User: A tryptophan flanked by tyrosines sits at the heart of this site on a right-handed beta helix domain-containing protein from a Marinimicrobia bacterium.

The target sequence: MRFILILLANICFTMSLQEAYNNASSFEEYDKYIILEPGQTYYGGLGIYEGDVFIDCKGSIIDLQNQNGIWIYADEDYLASLDIQYCNIINGAYYGISYSGISSGSVTNCNFYNNDIGIKPFDYSQVDIENCNFIDNLSYGLGIIGEYASVTINYSNSWGSENGDYWENCPG

The starting minibinder, 67 residues long: MKKDKFDPRKNTKSLFENADFGDKFSVETLKAILERWKSSGIETVNVDGKEVPISDILKILDKLLKQ

Here is the predicted structure of the unmutated complex.
């Protein structure tokens, strides 16, 4: 019991997003199944280059510290995906989340604040976006850089970006 | 223009655009991808129209991780 409490206390202490990813276990269809603690701030971005990943921030903050964001890269030899929800992703110098190569995933119920680009689909990525807010991202809320990226976006809003806010139809 | 199959050796723009060389996790991510390509028999990649040896890029990345 006492070792379990010590371990749980260490898990609840402020940590980076990378540490949360490294400590995650598989669950159901995901190779990494990550549940963050509400009311916490997790620091730094993450590179995902293999496996299917799930993140539920439960309303916690991912503070990218004016550095790189969450980067998902896949090719035919190493597939990778990210399904992410209920996150507040802030201060990305380049992007909040970028899907590249042939990576895929969903972004649901997330807020993107003060990033250069909130979500940056690149190459041949496939991203479904639902119930997201993009607030004061410098260049774009949703910046589709890949000519062949496949993006759907619904029930989402964007405000305060210089070059445009989103690509697809949005009921708002 | 017809949609072509993704070729990672010729579509390296996202790798070098998305990597922040001042950020160790980005350098580690790029290194991991390039090492996998090299171990599969790929020796060079196209960077801005030039064929560059992966081994040369890895040397630079290794130096960045040692700082």
């Amino acid at each position: 019991m006492r070792f379990i409490l010590i371990l749980l206390a260490n898990i609840c202490f402020t940590m980076s997003l990378q540490e949360a990813y490294n400590n995650a276990s598989s669950f159901e269809e995901y190779d990494k199944y990550i549940i963050l603690e509400p009311g916490q701030t997790y620091y730094g971005g993450l590179g995902i280059y293999e496996g299917d990943v799930f993140i539920d921030c439960k309303g916690s903050i991912i503070d990218l510290q004016n550095q790189n964001g969450i980067w998902i890269y896949a090719d035919e030899d190493y597939l990778a995906s990210l399904d992410i929800q209920y996150c507040n992703i802030i201060n990305g110098a380049y992007y909040g989340i970028s899907y590249s190569g042939i990576s895929s995933g969903s972004v649901t119920n997330c807020n993107f604040y003060n990033n250069d680009i909130g979500i940056k689909p690149f190459d041949y990525s496939q991203v479904d976006i639902e119930n997201c807010n993009f607030i004061d991202n410098l260049s774009y809320g949703l910046g589709i850089i890949g000519e062949y990226a496949s993006v759907t976006i619904n029930y989402s809003n964007s405000w305060g970006s210089e070059n445009g806010d989103y690509w697809e139809n949005c009921p708002g | 223009m017809k949609k072509d199959k993704f070729d990672p050796r010729k579509n390296t723009k996202s790798l070098f655009e998305n990597a922040d060389f001042g950020d160790k996790f980005s350098v580690e991510t790029l290194k991991a991808i390039l090492e996998r390509w090299k171990s599969s028999g790929i020796e060079t990649v196209n960077v801005d129209g030039k064929e560059v040896p992966i081994s040369d890029i890895l040397k630079i990345l290794d130096k960045l991780l040692k700082q």

How do they fit together?

Expert: Every structure and binding outcome here is inferred by computation, not measured. That tryptophan, target W71, touches binder L15, N18, A19 and T29. The binder's first helix also meets target K120, F122 and D123, while its second crosses target Y49 and Y73 toward the acidic E50 and D75.

User: My claim is that the variant with binder swaps D20N and D23N binds better than the start. Agree or disagree?

Expert: Agree, it is predicted to bind better. Both loop residues lose a negative charge. Binder N20 keeps its packing against target Y94 and adds a hydrogen bond to it, while binder N23 bonds to target Q67 and rests on N68, which the aspartate only grazes. Binder S26 loses its bond to target N68. Neither swap is tested alone, and both enter the working design.

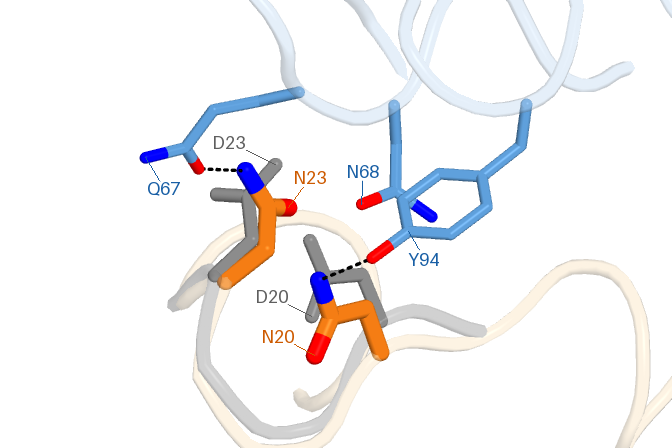
D20N and D23N, with old side chains gray, new ones orange, and target Q67, N68 and Y94 blue. Dashes in these pictures mark polar contacts in a single prediction; the text goes by what most predictions agree on, which may be fewer bonds.

User: Is N20F something I'd regret ordering, binding-wise?

Expert: Probably; predicted binding gets worse. Phenylalanine still lies against target Y94 but cannot make asparagine's hydrogen bond, suggesting that extra ring surface is a poor substitute for a polar contact here.

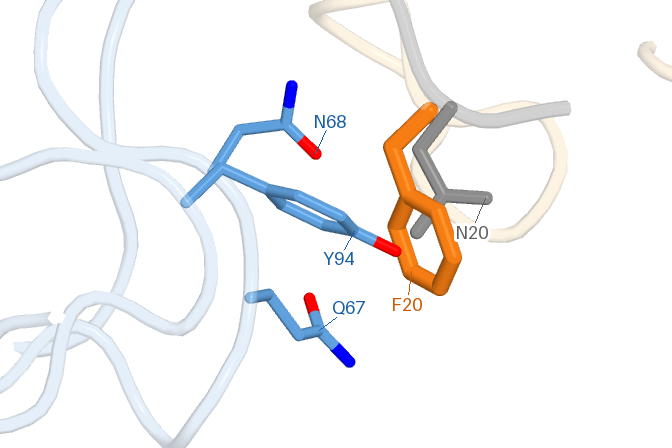
N20F beside target Q67, N68 and Y94.

User: Characterise the binding outcome of S14G.

Expert: Greatly impaired binding is predicted. In the first helix, binder S14 touches target F122 and hydrogen-bonds to D123. With glycine, the binder has no reliable placement. Losing the hydroxyl and loosening the helix could both contribute.

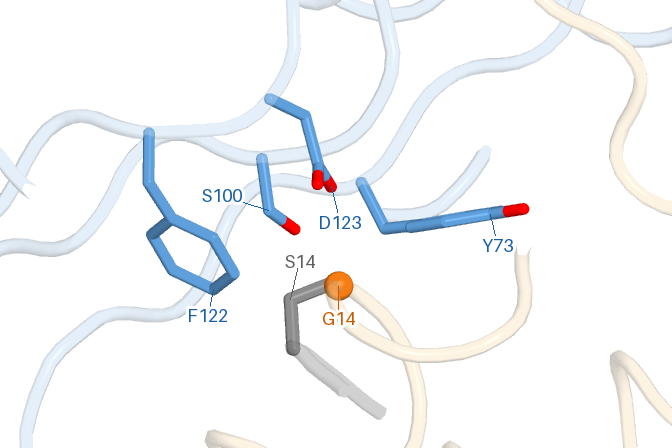
S14G beside target Y73, S100, F122 and D123.

User: I say the N18S variant beats the working design. Agree?

Expert: Disagree; it is predicted to bind worse. Serine at this first-helix position keeps the backbone bonds, the bond to target S98 and contact with W71. It loses the bond to target K120 and the packing against Y95, probably because it is too short. Binder N20 also loses its bond to target Y94.

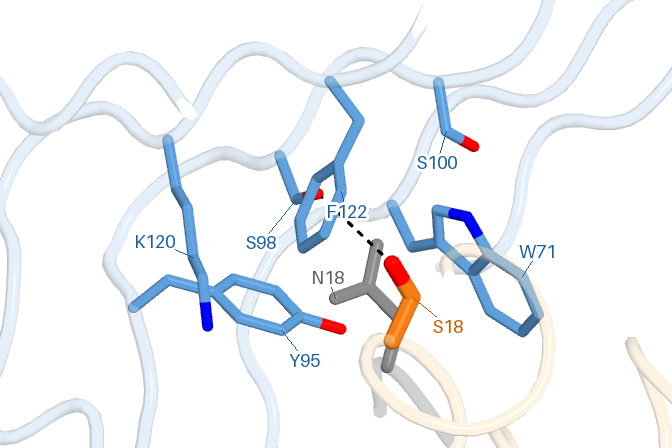
N18S among target W71, Y95, S98, S100, K120 and F122.

User: Would I regret ordering W37H with S40K?

Expert: No, predicted binding improves greatly. In the second helix, histidine keeps tryptophan's packing against target Y73 and hydrogen-bonds to it instead of to D75. Binder S40 has no lasting contact, whereas lysine forms salt bridges with target D75 and D77. A positive charge plausibly suits that acidic loop, but the credit belongs to the pair, and both join the working design.

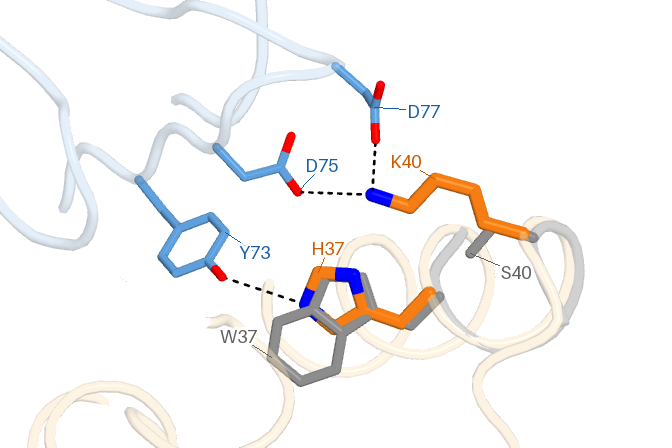
W37H and S40K beside target Y73, D75 and D77.

User: What is the binding outcome of K40E?

Expert: Severely impaired binding, as modelled. The salt bridges give way to a negative charge close to target D75 and D77. Repulsion likely outweighs the new contact with target Y78. Binder K3 and D4 also lose contacts with target Y124.

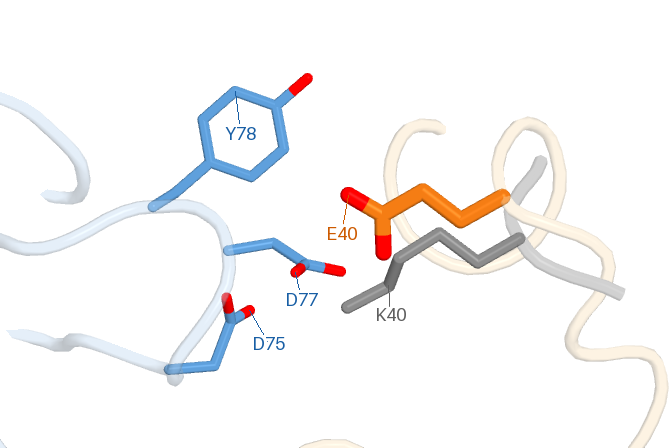
K40E beside target D75, D77 and Y78.

User: Claim: S14G with K40S makes a better binder. Agree or disagree?

Expert: Disagree; predicted binding is far worse, and no dependable bound arrangement emerges. The swaps remove the hydroxyl that bonds to target D123 and the charge that pairs with D75 and D77. S14G is already very damaging alone, so the share due to K40S is unknown.

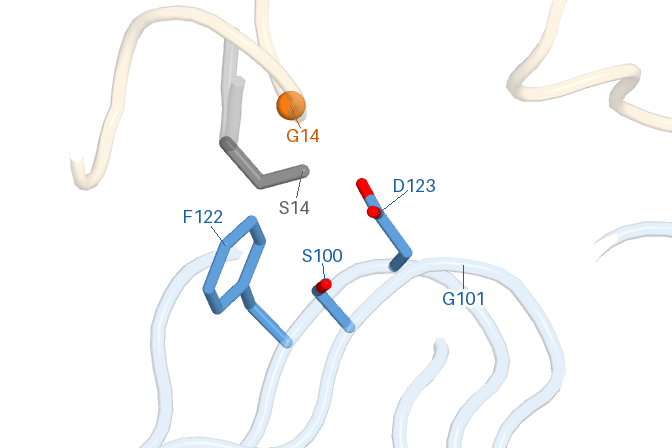
S14G beside target S100, G101, F122 and D123.

User: Is N20G with A32T an order I'd regret?

Expert: Probably; computed binding gets worse. Glycine gives up the hydrogen bond to target Y94 and only brushes it. In the second helix, threonine touches target Y49 as alanine does. The contacts point toward the loop swap, though this variant cannot separate the two.

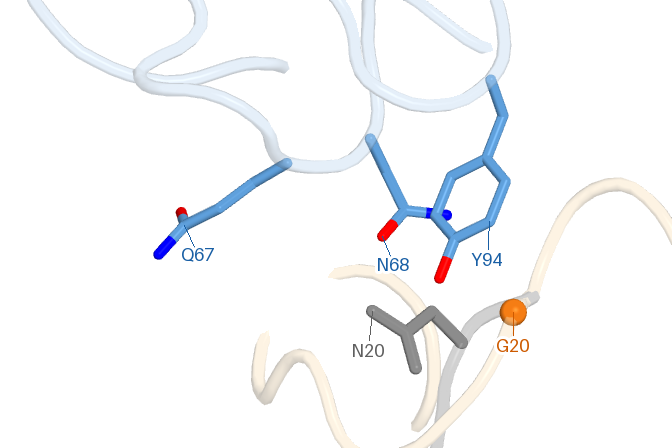
N20G beside target Q67, N68 and Y94.

User: Characterise the outcome of K13L.

Expert: Impaired binding is predicted. Either side chain leans from the first helix onto target F122. Elsewhere, binder K3 leaves target Y148 and binder I33 gains target W71. These shifts don't clearly explain the decline.

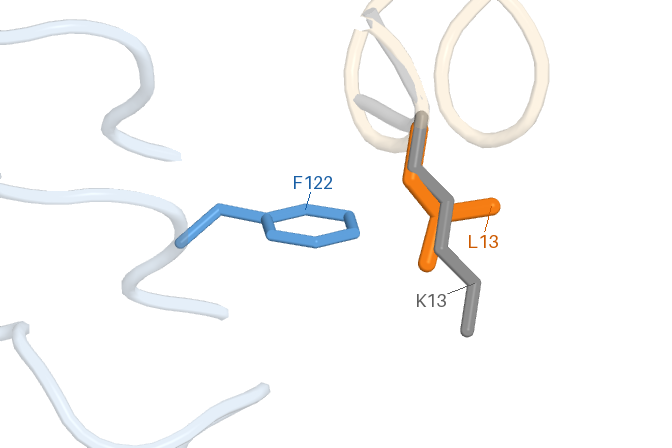
K13L beside target F122.

User: Suppose I claim N20D with F25V improves on the working design. Do you agree?

Expert: Disagree; predicted binding is about equal. Aspartate trades the hydrogen bond to target Y94 for one to the backbone of target N68. In the second helix, phenylalanine covers target G45, L46, G47 and N68, while the smaller valine reaches only L46. The effects may be small or may cancel, and neither swap is kept.

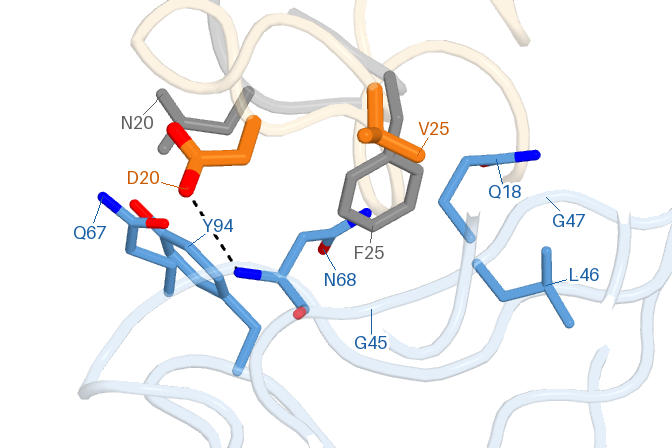
F25V and N20D among target Q18, G45, L46, G47, Q67, N68 and Y94.

User: Would I regret F25Q?

Expert: No, it improves predicted binding. Glutamine covers less surface than the ring, but stays against target L46 and hydrogen-bonds to N68. Binder N20 gains bonds to target Q67 and N68, although binder K3 and D4 lose contacts. The richer polar network may explain the gain, and Q25 enters the working design.

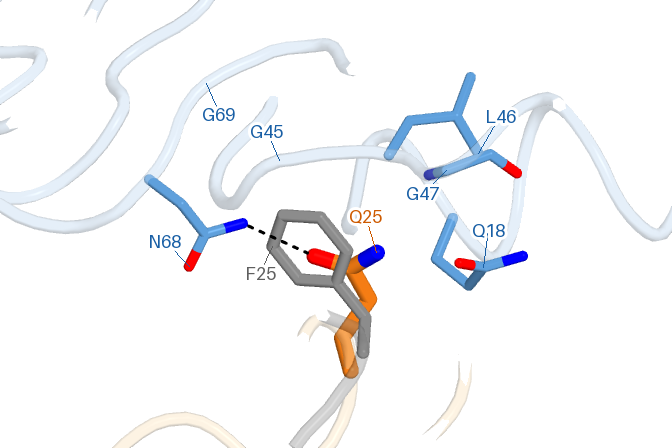
F25Q among target Q18, G45, L46, G47, N68 and G69.

User: How would you characterise S26P?

Expert: Greatly impaired binding, in the prediction. Binder S26 only skims target N68 and W71. Proline presses against target N68, and binder N20 loses its bonds to target Q67 and N68, even as its neighbours gain others. Proline's rigid ring in the second helix may force an unfavourable rearrangement of the adjoining loop.

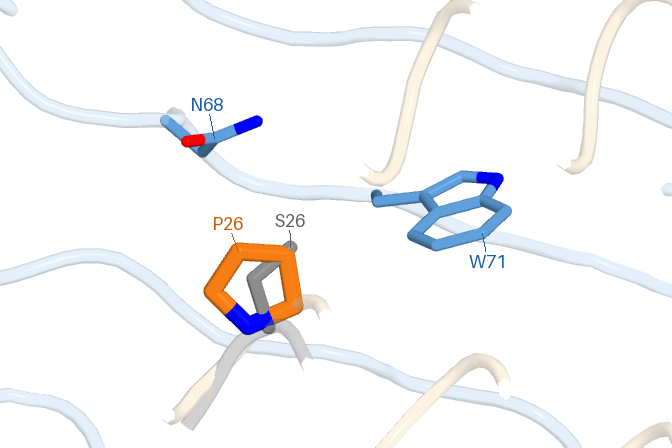
S26P beside target N68 and W71.

User: Claim: the variant with E17L and K40L binds better. Agree or disagree?

Expert: Disagree; it is computed to be about equal. In the first helix, L17 loses the salt bridge to target K120 but retains contact with F122. Binder L40 gives up its salt bridges and lies against target D77 and Y78. Packing may compensate, so these charge pairs look replaceable. The working design stays as it is.

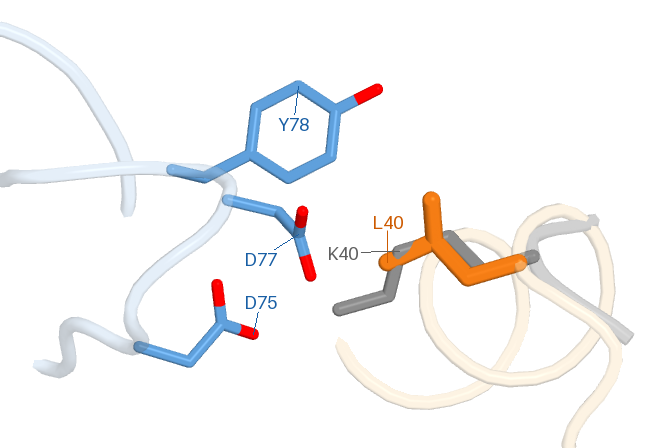
K40L beside target D75, D77 and Y78.

User: Would ordering L30M with K40H be cause for regret?

Expert: Not really; expected binding is essentially unchanged. Methionine in the second helix touches target W71 as leucine does. Histidine exchanges lysine's salt bridges for packing against target D77 and Y78 and a hydrogen bond to Y78, perhaps a fair trade. Neither swap is carried forward.

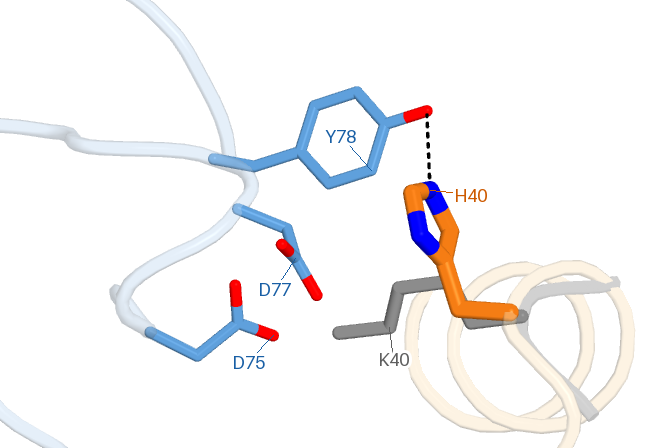
K40H beside target D75, D77 and Y78.

User: Characterise the binding outcome of S14G with T29I.

Expert: Severely impaired binding is predicted. In the second helix, isoleucine keeps threonine's contacts with target G47, Y49 and W71. Glycine loses the bond to target D123, and binder K13, E17 and N18 each lose an interaction too. That suggests a loosened first helix, consistent with S14G alone, and leaves the effect of T29I unresolved.

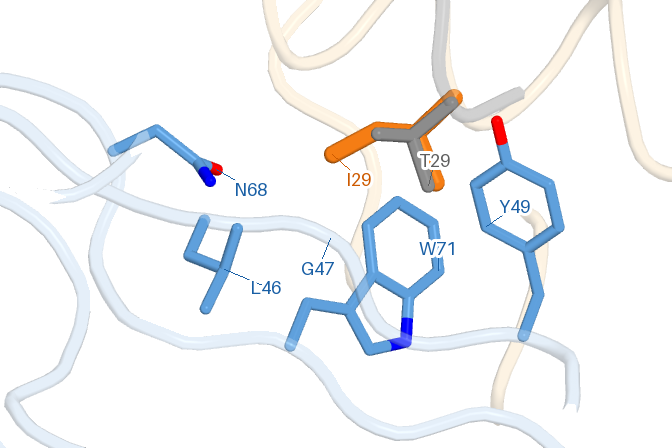
T29I among target L46, G47, Y49, N68 and W71.

User: I claim R36Y is better than the working design. Agree?

Expert: Disagree; it is predicted to bind far worse. From the second helix, arginine bonds to the backbone of target Y49, lies against Y49 and Y78, and forms a salt bridge with E50. The tyrosine variant cannot be placed with confidence, probably because a neutral ring lacks that combination of flexible reach and charge.

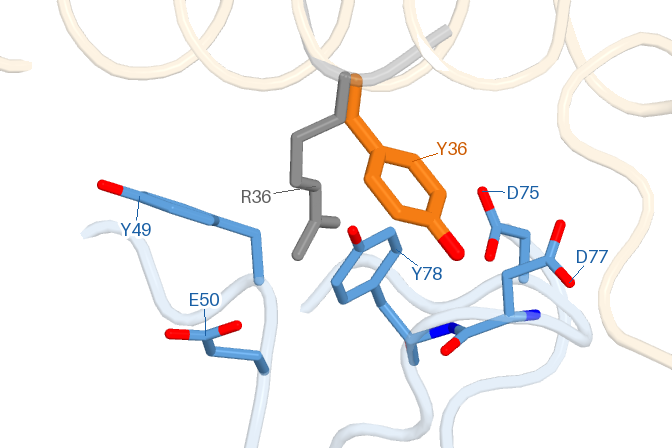
R36Y, laid onto the earlier design's pose, beside target Y49, E50, D75, D77 and Y78.

User: Is K5L with L15K something I'd regret ordering?

Expert: Probably; modelled binding gets far worse, with no trustworthy complex. K5L removes the loop charge that pairs with target E76. L15K puts a charge where the first helix meets target W71 and Y73. Burying lysine against those rings is plausibly costly, but neither swap is isolated.

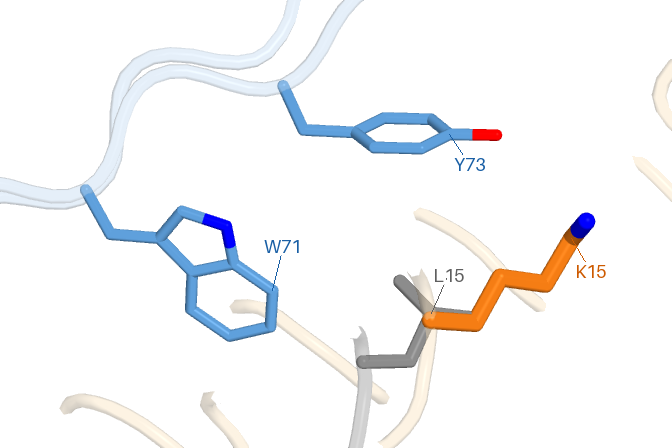
L15K beside target W71 and Y73.

User: What is the outcome of K5R with R36E?

Expert: Greatly impaired binding is predicted, and the binder's position is uncertain. K5R preserves the charge that pairs with target E76, whereas R36E reverses the one facing target E50. Given R36Y, losing arginine there is the likelier cause, though K5R may contribute.

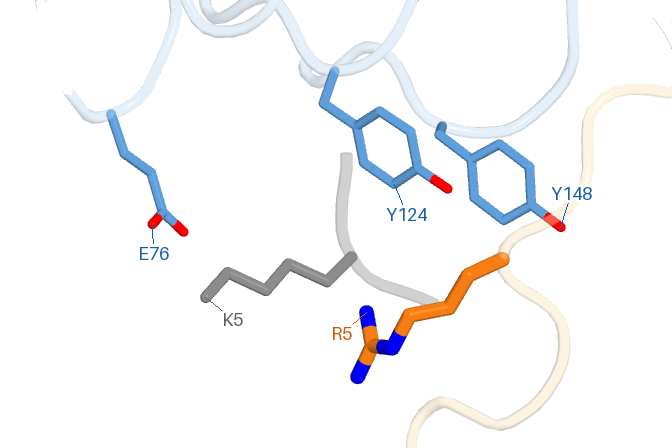
K5R, laid onto the earlier design's pose, beside target E76, Y124 and Y148.

User: Which design comes out best overall?

Expert: The working design with D20N, D23N, F25Q, W37H and S40K. It is predicted to bind far better than the start, and its interface is modelled with confidence.

Its sequence: MKKDKFDPRKNTKSLFENANFGNKQSVETLKAILERHKSKGIETVNVDGKEVPISDILKILDKLLKQ

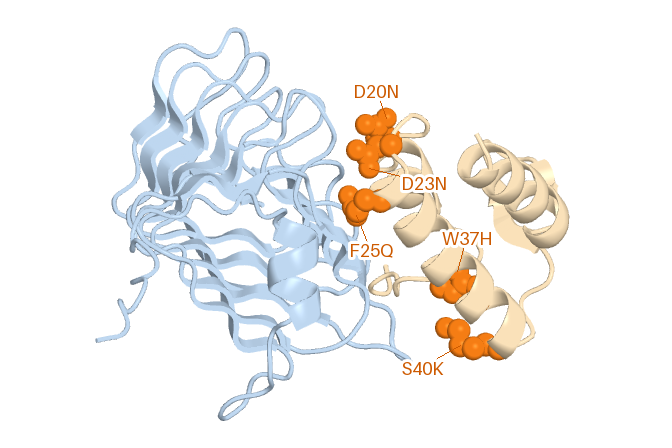
The whole final complex, with the target pale blue, the binder pale orange, and side chains that differ from the start as orange spheres.

User: So what does this target want from a binder?

Expert: The predictions favor uncharged packing over target Y49, W71 and Y73, surrounded by well-placed polar groups. Binder F6, L15, T29, L30, I33 and H37 supply that cover, although none is probed alone.

In the binder's first helix, they favor serine at 14 to bond with target D123, asparagine at 18 to reach target S98 and K120, and lysine over leucine at 13. Facing target Q67, N68 and Y94, they favor amides: asparagines at binder 20 and 23, introduced together, and glutamine at 25. Toward the acidic side, they favor arginine at binder 36 for target E50 and lysine at binder 40 for target D75 and D77, with leucine or histidine at 40 tolerated in paired swaps.

On the binder, the predictions argue against glycine at 14, serine at 18, phenylalanine at 20, proline at 26, replacing R36 and placing a negative charge at 40. Less certainly, because the evidence comes from paired swaps, they also disfavor glycine at 20 and lysine at 15.